Antibody recognition of a FeoA-like domain from Aureispira

The target was a ferrous iron transporter FeoA-like domain-containing protein from Aureispira: MVLTDLNVGEKAIIENFNNPQVELVMTDMGCPLGTTIELYHKTLSNGPISIKTASGNLLAIRSNEAKNLTIRKQ

The starting antibody Fv, numbered sequentially along each chain, was: VH: EVQLVESGGGLIQPGGSLRLSCAASGLTISRNSMHWVRQAPGKGLEWVSVLLSSGRTVYADSVKGRFTISRNNSKNTLYLQMNSLRAEDTAIYYCARGGNGAFQSWGQGTLVTVSS VL: DIQMTQSPSSVSASVGDRVTITCRASQGDDDKLAWYQQKPGKAPQLLIYAASNLQSGVPPRFSGSGSGTDFTLTITSLQPEDFASYYCQQMNPSGKITFGGGTKVEIK

Here is the predicted structure of the unmutated complex.
Amino acid sequence: MVLTDLNVGEKAIIENFNNPQVELVMTDMGCPLGTTIELYHKTLSNGPISIKTASGNLLAIRSNEAKNLTIRKQ
Amino acid sequence: EVQLVESGGGLIQPGGSLRLSCAASGLTISRNSMHWVRQAPGKGLEWVSVLLSSGRTVYADSVKGRFTISRNNSKNTLYLQMNSLRAEDTAIYYCARGGNGAFQSWGQGTLVTVSS
Amino acid sequence: DIQMTQSPSSVSASVGDRVTITCRASQGDDDKLAWYQQKPGKAPQLLIYAASNLQSGVPPRFSGSGSGTDFTLTITSLQPEDFASYYCQQMNPSGKITFGGGTKVEIK
Repeated sequence: MVLTDLNVGEKAIIENFNNPQVELVMTDMGCPLGTTIELYHKTLSNGPISIKTASGNLLAIRSNEAKNLTIRKQ
Repeated sequence: EVQLVESGGGLIQPGGSLRLSCAASGLTISRNSMHWVRQAPGKGLEWVSVLLSSGRTVYADSVKGRFTISRNNSKNTLYLQMNSLRAEDTAIYYCARGGNGAFQSWGQGTLVTVSS
Repeated sequence: DIQMTQSPSSVSASVGDRVTITCRASQGDDDKLAWYQQKPGKAPQLLIYAASNLQSGVPPRFSGSGSGTDFTLTITSLQPEDFASYYCQQMNPSGKITFGGGTKVEIK
């Protein structure tokens, strides 16, 4: 499943990035492969998605970029 | 404390090859986004390449097909193999660690001069 | 690709002056802009990340602001050690990594 499939409050592990440029940004923001994340906020209009990292930080991701994160729901 | 030390720069003729090394301490190269950034003498900074913790690589268009970024995890060392060198590749080459959308740690650089 | 237009290219200033440097991105939907200081013969050093966050150990006279396409680095009271070159840099999921052209801050 991809990150856009996750519901608010659900946790997942990042299994793959389908776009190397998205992987670069996510890795630099503390979310490399194998990281556990939580969906924090999701807009209804295909706007930005917020995830919460294991450290408690929030990271905003555009919906079209979030489709490049392959995840496994926990 | 993080230290990044580049080596392998020198004078080379156009069309030649060089391999740069970046030895790291205070960080694990395989767990970070590791970059090469260059600066021509008297000029600005230019991003060259990244090696991601996954092993994926991305290159600037100006070097794609000629340069190869790699690492040796047991030596904790990053490499840049530069082939088909051109005069415009003349620069100081920096090794850098990515983090928080920025380059948080930098080496002191190694000079590559491509001249006939 | 995102192009970064940095201005001015140089500024002549005195100790105690306020210095403002701007970067304009050709496309803006990300606030992940960084600022660097580079002294002659040295590697760049990170000052500001994510547009406005001060890197540890950087004096508070440095500040960053802006969002979207327009970003500013401000030095509120220039010190002798601040005479250097400054660069902005953007890292963006939809773009490549790019630097501004640089600003040289010189003693008047």

All structures and effects on binding described here were computed rather than measured.

The first candidate carried heavy G101→I, in CDR-H3, where glycine only grazed target D28. Compared with the starting design, it showed a predicted gain in affinity. Isoleucine lay against target V25 and D28 and made a backbone hydrogen bond to D28, while heavy R56 reached target N19. A branched hydrocarbon probably covered helix surface that glycine had left bare. This became the working design.

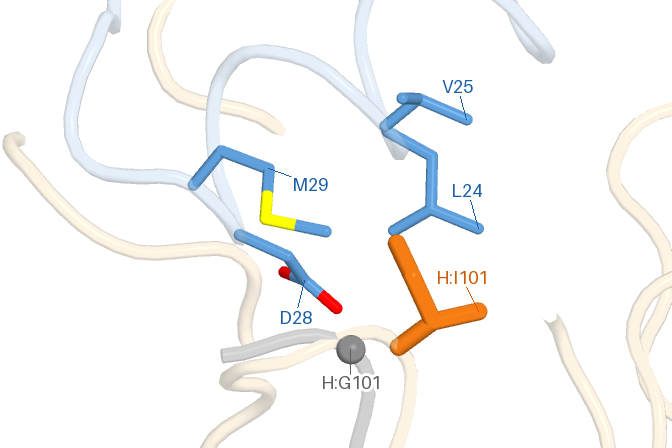
Heavy G101→I beside target L24, V25, D28 and M29, with the old side chain gray, the new one orange and target residues blue. These views use one predicted model apiece and draw its polar contacts as dashes; a bond that most other predictions lack is treated as absent in the text.

Heavy G99→R changed a glycine whose backbone hydrogen-bonded to target D28. The variant was predicted to keep about the same affinity. The backbone bond survived, but arginine formed no salt bridge and apparently added nothing. The edit was not kept.

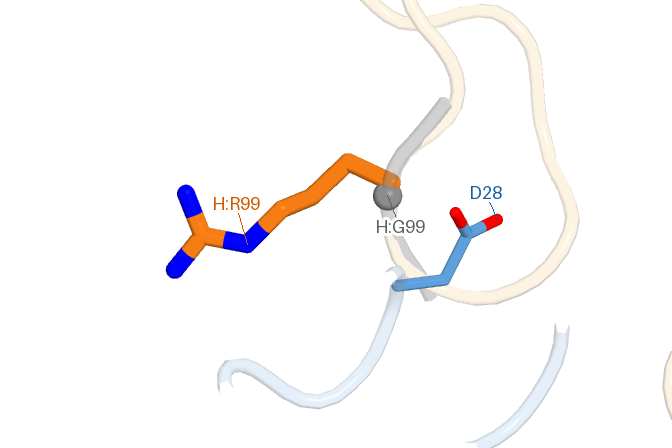
Heavy G99→R near target D28.

Heavy S54→A, in CDR-H2, replaced a serine that touched target L33 and hydrogen-bonded to target E23 through both side chain and backbone. With this edit, predicted binding fell sharply. No reliable pose emerged, suggesting that the hydroxyl, which alanine lacks, helped anchor the loop.

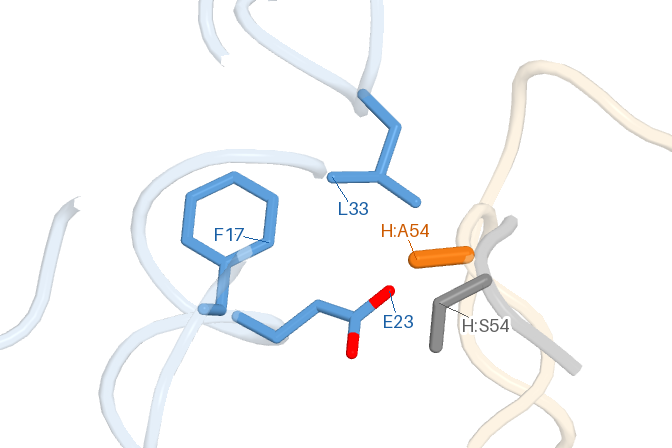
Heavy S54→A laid onto the earlier pose, with target F17, E23 and L33.

Heavy S53→Y altered the neighboring serine, which hydrogen-bonded to the backbone of target L33. Relative to the working design, the candidate showed a large computed loss of affinity. Its placement was uncertain; the ring was probably too big for a site so close to the target's main chain.

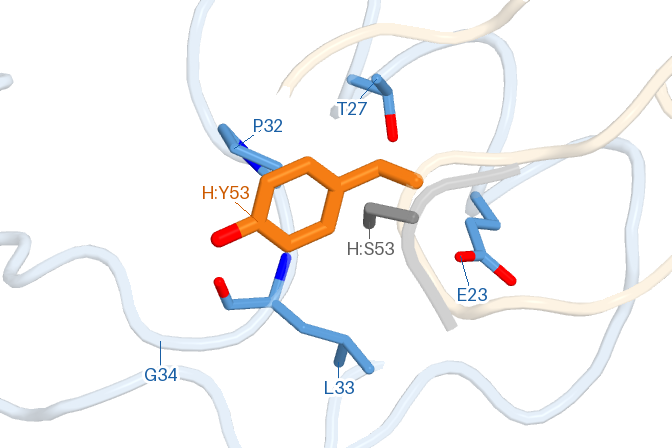
Heavy S53→Y laid onto the earlier pose, with target E23, T27, P32, L33 and G34.

Light G95→A added a methyl group in CDR-L3, where glycine brushed target Q21 and L24. The variant lost predicted affinity. Alanine found no steady partner, and both the heavy R56 contact with target N19 and the heavy I101 backbone bond to target D28 disappeared. In this setting the methyl may have nudged the whole antibody, and glycine stayed.

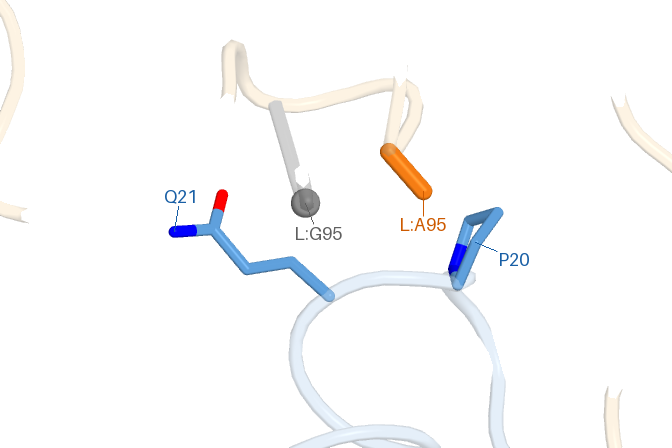
Light G95→A near target P20 and Q21.

Heavy V50→W enlarged a CDR-H2 residue in faint contact with target L24. Modelled binding dropped steeply, and the complex could not be placed with confidence. The gap beside valine was presumably much smaller than an indole ring.

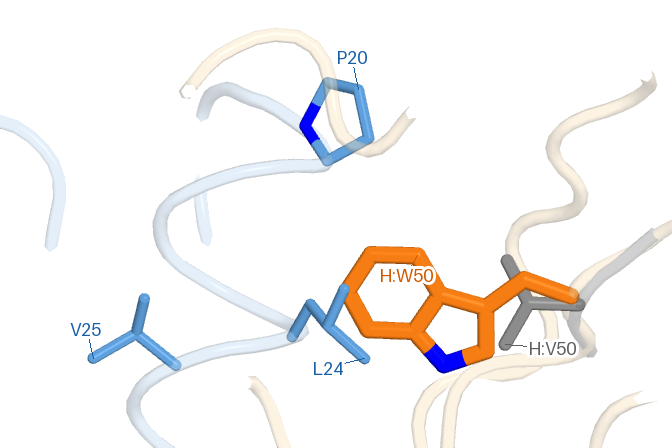
Heavy V50→W laid onto the earlier pose, with target P20, L24 and V25.

Heavy S33→R, in CDR-H1, replaced a serine hydrogen-bonded to target D28. Against the working design, predicted affinity was far lower, with no dependable binding arrangement. Although arginine complements aspartate in charge, it was probably too long for a space that a short hydroxyl already spanned.

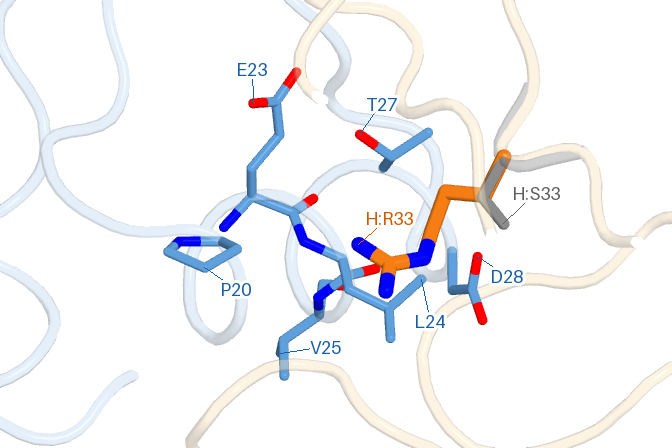
Heavy S33→R laid onto the earlier pose, with target P20, E23, L24, V25, T27 and D28.

Heavy G98→R changed a CDR-H3 glycine that scarcely reached target D28. The variant roughly held its predicted affinity. Arginine lay against D28 and formed a salt bridge, but heavy R56 left target N19 and heavy I101 lost its backbone bond to D28. Gains and losses seemed to cancel, and the working design stood.

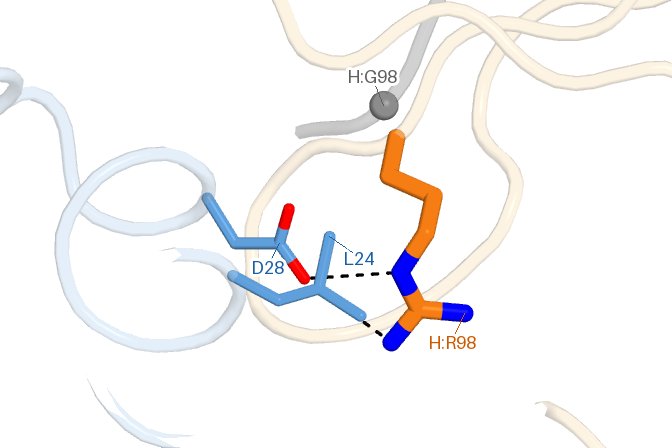
Heavy G98→R with target L24 and D28.

Heavy S54→D put an acid in place of the serine that bonded to target E23 and touched target L33. Binding was predicted to fall heavily, and no convincing pose remained. Aspartate, like alanine, could not donate the side-chain hydrogen bond, and it would also be expected to repel E23.

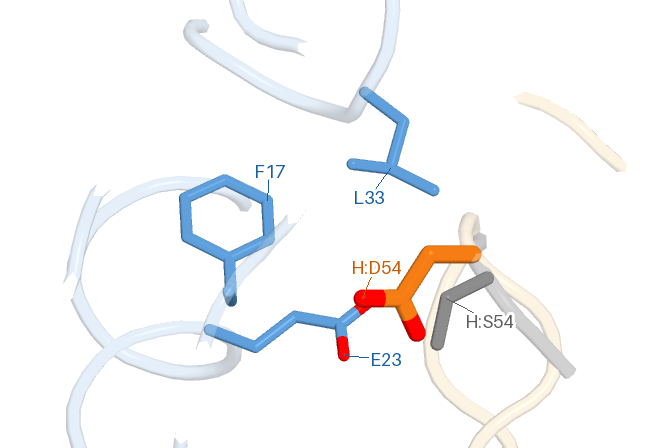
Heavy S54→D laid onto the earlier pose, with target F17, E23 and L33.

Heavy G98→Y returned to the glycine at the edge of target D28. Compared with the working design, it brought a large predicted loss of affinity and an unresolved binding mode. Arginine had been tolerated here, so size alone was an unlikely cause; a rigid ring may have been unable to bend clear, and offered no compensating charge.

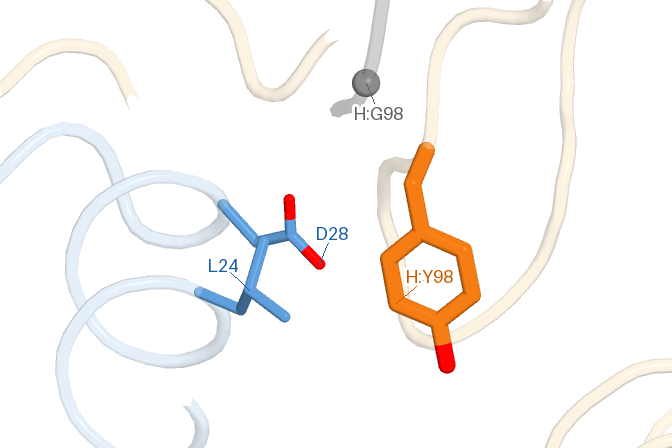
Heavy G98→Y with target L24 and D28.

Heavy A102→P replaced a CDR-H3 alanine that lightly met target D28. The variant lost affinity in the prediction. Proline made no lasting contact, heavy S33 traded its bond to target D28 for contact with target L24, and heavy R56 left target N19. Heavy N100 still met D28, but no longer backbone to backbone. Proline's constrained ring probably reshaped the loop, and the edit was dropped.

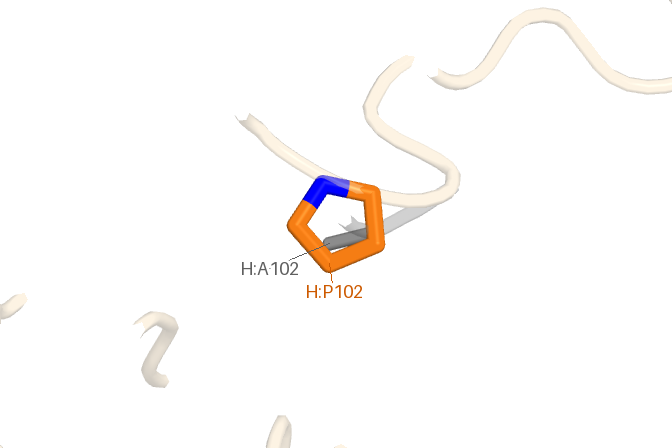
Heavy A102→P, with the old binder laid onto the new pose and no target residue close enough to draw.

Heavy L52→N changed a CDR-H2 leucine resting against target E23 and L24. Computed binding went down sharply, leaving no trustworthy pose. Asparagine is similar in size but polar, so the site likely needed hydrocarbon against L24 and the aliphatic stem of E23.

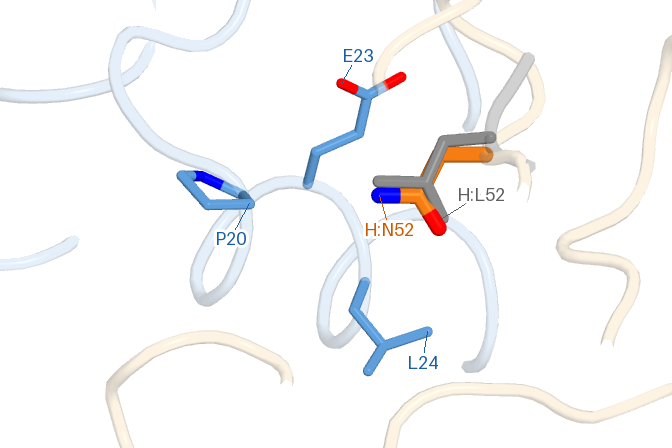
Heavy L52→N laid onto the earlier pose, with target P20, E23 and L24.

Light M91→P replaced a CDR-L3 methionine that, in the working design, lay against target Q21, L24 and V25. Relative to that design, the candidate showed a predicted gain in affinity. Proline only skimmed L24, and heavy V58 lost contact with target P20, but light D29 gained a hydrogen bond to Q21. The contacts alone did not explain the gain; a stiffer or better-seated loop was one possibility. The edit joined heavy G101→I in the working design.

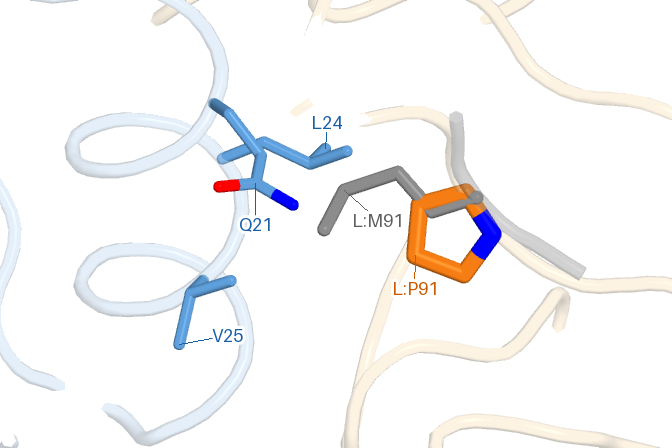
Light M91→P with target Q21, L24 and V25.

Heavy G98→I placed a branched side chain at the glycine bordering target D28. The variant lost much of its predicted affinity and had no well-defined pose. As with tyrosine, uncharged bulk near the backbone seemed harder to accommodate than arginine's flexible chain.

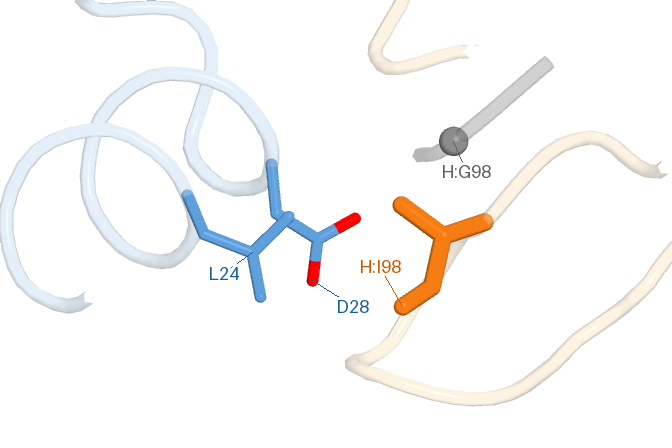
Heavy G98→I with target L24 and D28.

Heavy S53→M replaced a serine that now hydrogen-bonded to target E23. With methionine, modelled binding declined steeply and the pose became uncertain. Since a flexible chain fared as poorly as tyrosine had, the position appeared to need a small hydrogen-bonding residue.

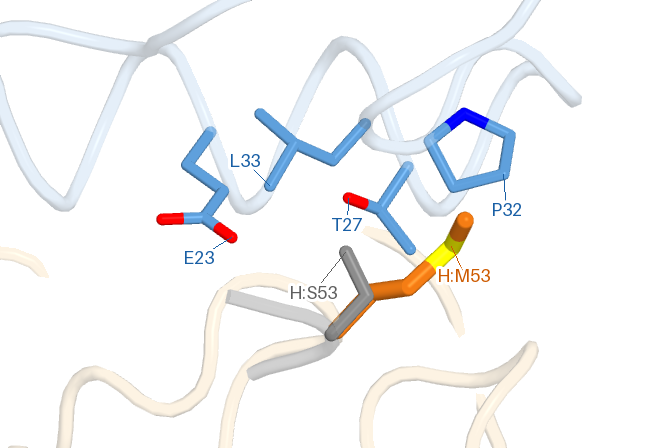
Heavy S53→M laid onto the earlier pose, with target E23, T27, P32 and L33.

Heavy I101→F exchanged the isoleucine that covered target V25 and M29 and bonded through its backbone to target D28. Compared with the working design, predicted affinity was lower. Phenylalanine still met V25 and M29, and heavy V58 regained target P20, but the backbone bond was gone. The larger ring may have held the loop away from the helix, so isoleucine stayed.

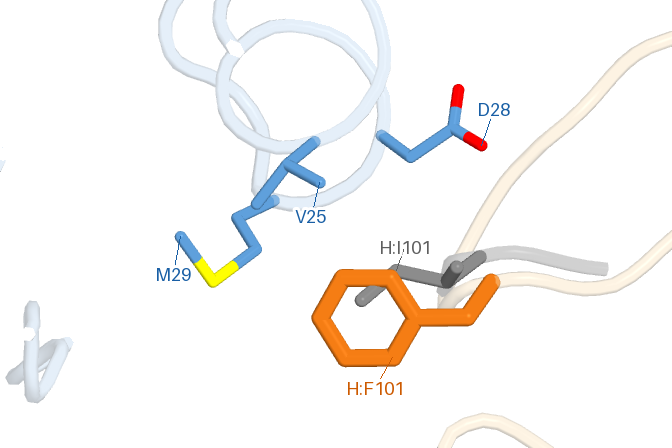
Heavy I101→F with target V25, D28 and M29.

Heavy H35→Q changed a histidine at the end of CDR-H1 that had only marginal contact with target L24. The variant suffered a large computed loss of affinity. Glutamine grazed L24 too, but heavy S33 and N100 lost their hydrogen bonds to target D28, and heavy I101 left target V25. New contacts, from heavy G99 to D28, N100 to L24 and V58 to target P20, did not compensate. Histidine probably supported the surrounding loops.

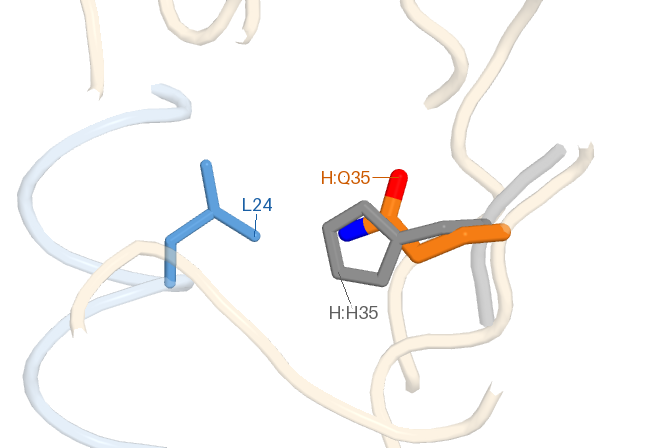
Heavy H35→Q near target L24.

Light G95→A was tried again, now with light P91 present and the glycine just brushing target Q21. This time, predicted binding went up. Alanine rested against target P20, a contact it had not made before. The backgrounds differed only at light position 91, so the proline had probably positioned the loop to bring the methyl onto the target. The edit was kept.

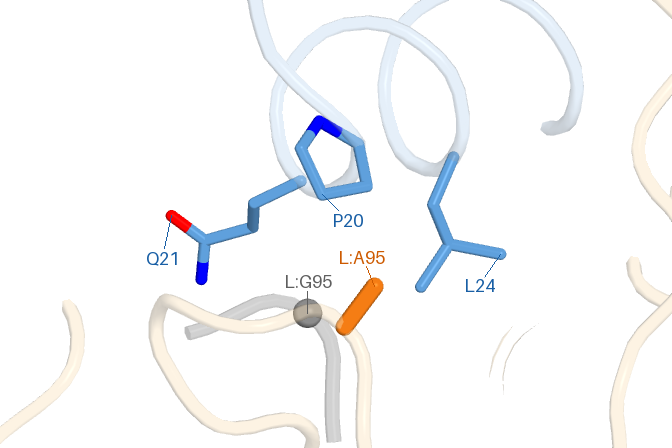
Light G95→A with target P20, Q21 and L24.

The best design combined heavy G101→I + light M91→P + light G95→A. Its predicted binding was far better than that of the starting antibody, and its interface was modelled with moderate confidence.

Its sequence was: VH: EVQLVESGGGLIQPGGSLRLSCAASGLTISRNSMHWVRQAPGKGLEWVSVLLSSGRTVYADSVKGRFTISRNNSKNTLYLQMNSLRAEDTAIYYCARGGNIAFQSWGQGTLVTVSS VL: DIQMTQSPSSVSASVGDRVTITCRASQGDDDKLAWYQQKPGKAPQLLIYAASNLQSGVPPRFSGSGSGTDFTLTITSLQPEDFASYYCQQPNPSAKITFGGGTKVEIK

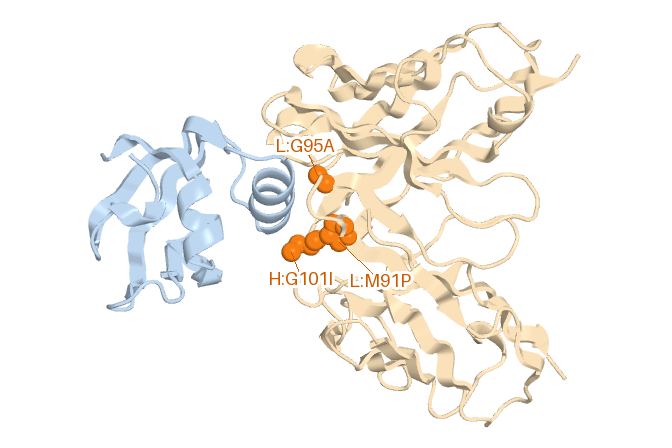
The final complex, with the target pale blue, the binder pale orange and side chains that differ from the start shown as orange spheres.

Overall, the predictions favored a close fit to the target helix from P20 to M29, with short hydrogen-bonding groups at its acids. Target E23 was held by serines at heavy 53 and 54 and a salt bridge from heavy R56, which also bonded to the backbone of target F17. Target D28 was held by heavy S33 and the backbones of heavy N100 and I101. The nonpolar surface suited aliphatic side chains: heavy L52 over target P20 and L24, heavy I101 over target V25 and M29, and light A95 against P20, provided light 91 was proline. Light D29 and N92 added hydrogen bonds to target Q21, while light D30 paired with target R62 but sat near the like charge of target E65.

The predictions disfavored bulky replacements at heavy 33, 50 and 53, uncharged bulk at heavy 98, a polar residue at heavy 52, loss of the hydroxyl at heavy 54 and phenylalanine at heavy 101. Arginine near target D28 brought no predicted advantage, and heavy H35 and A102 were best left in place despite their slight contact with the target.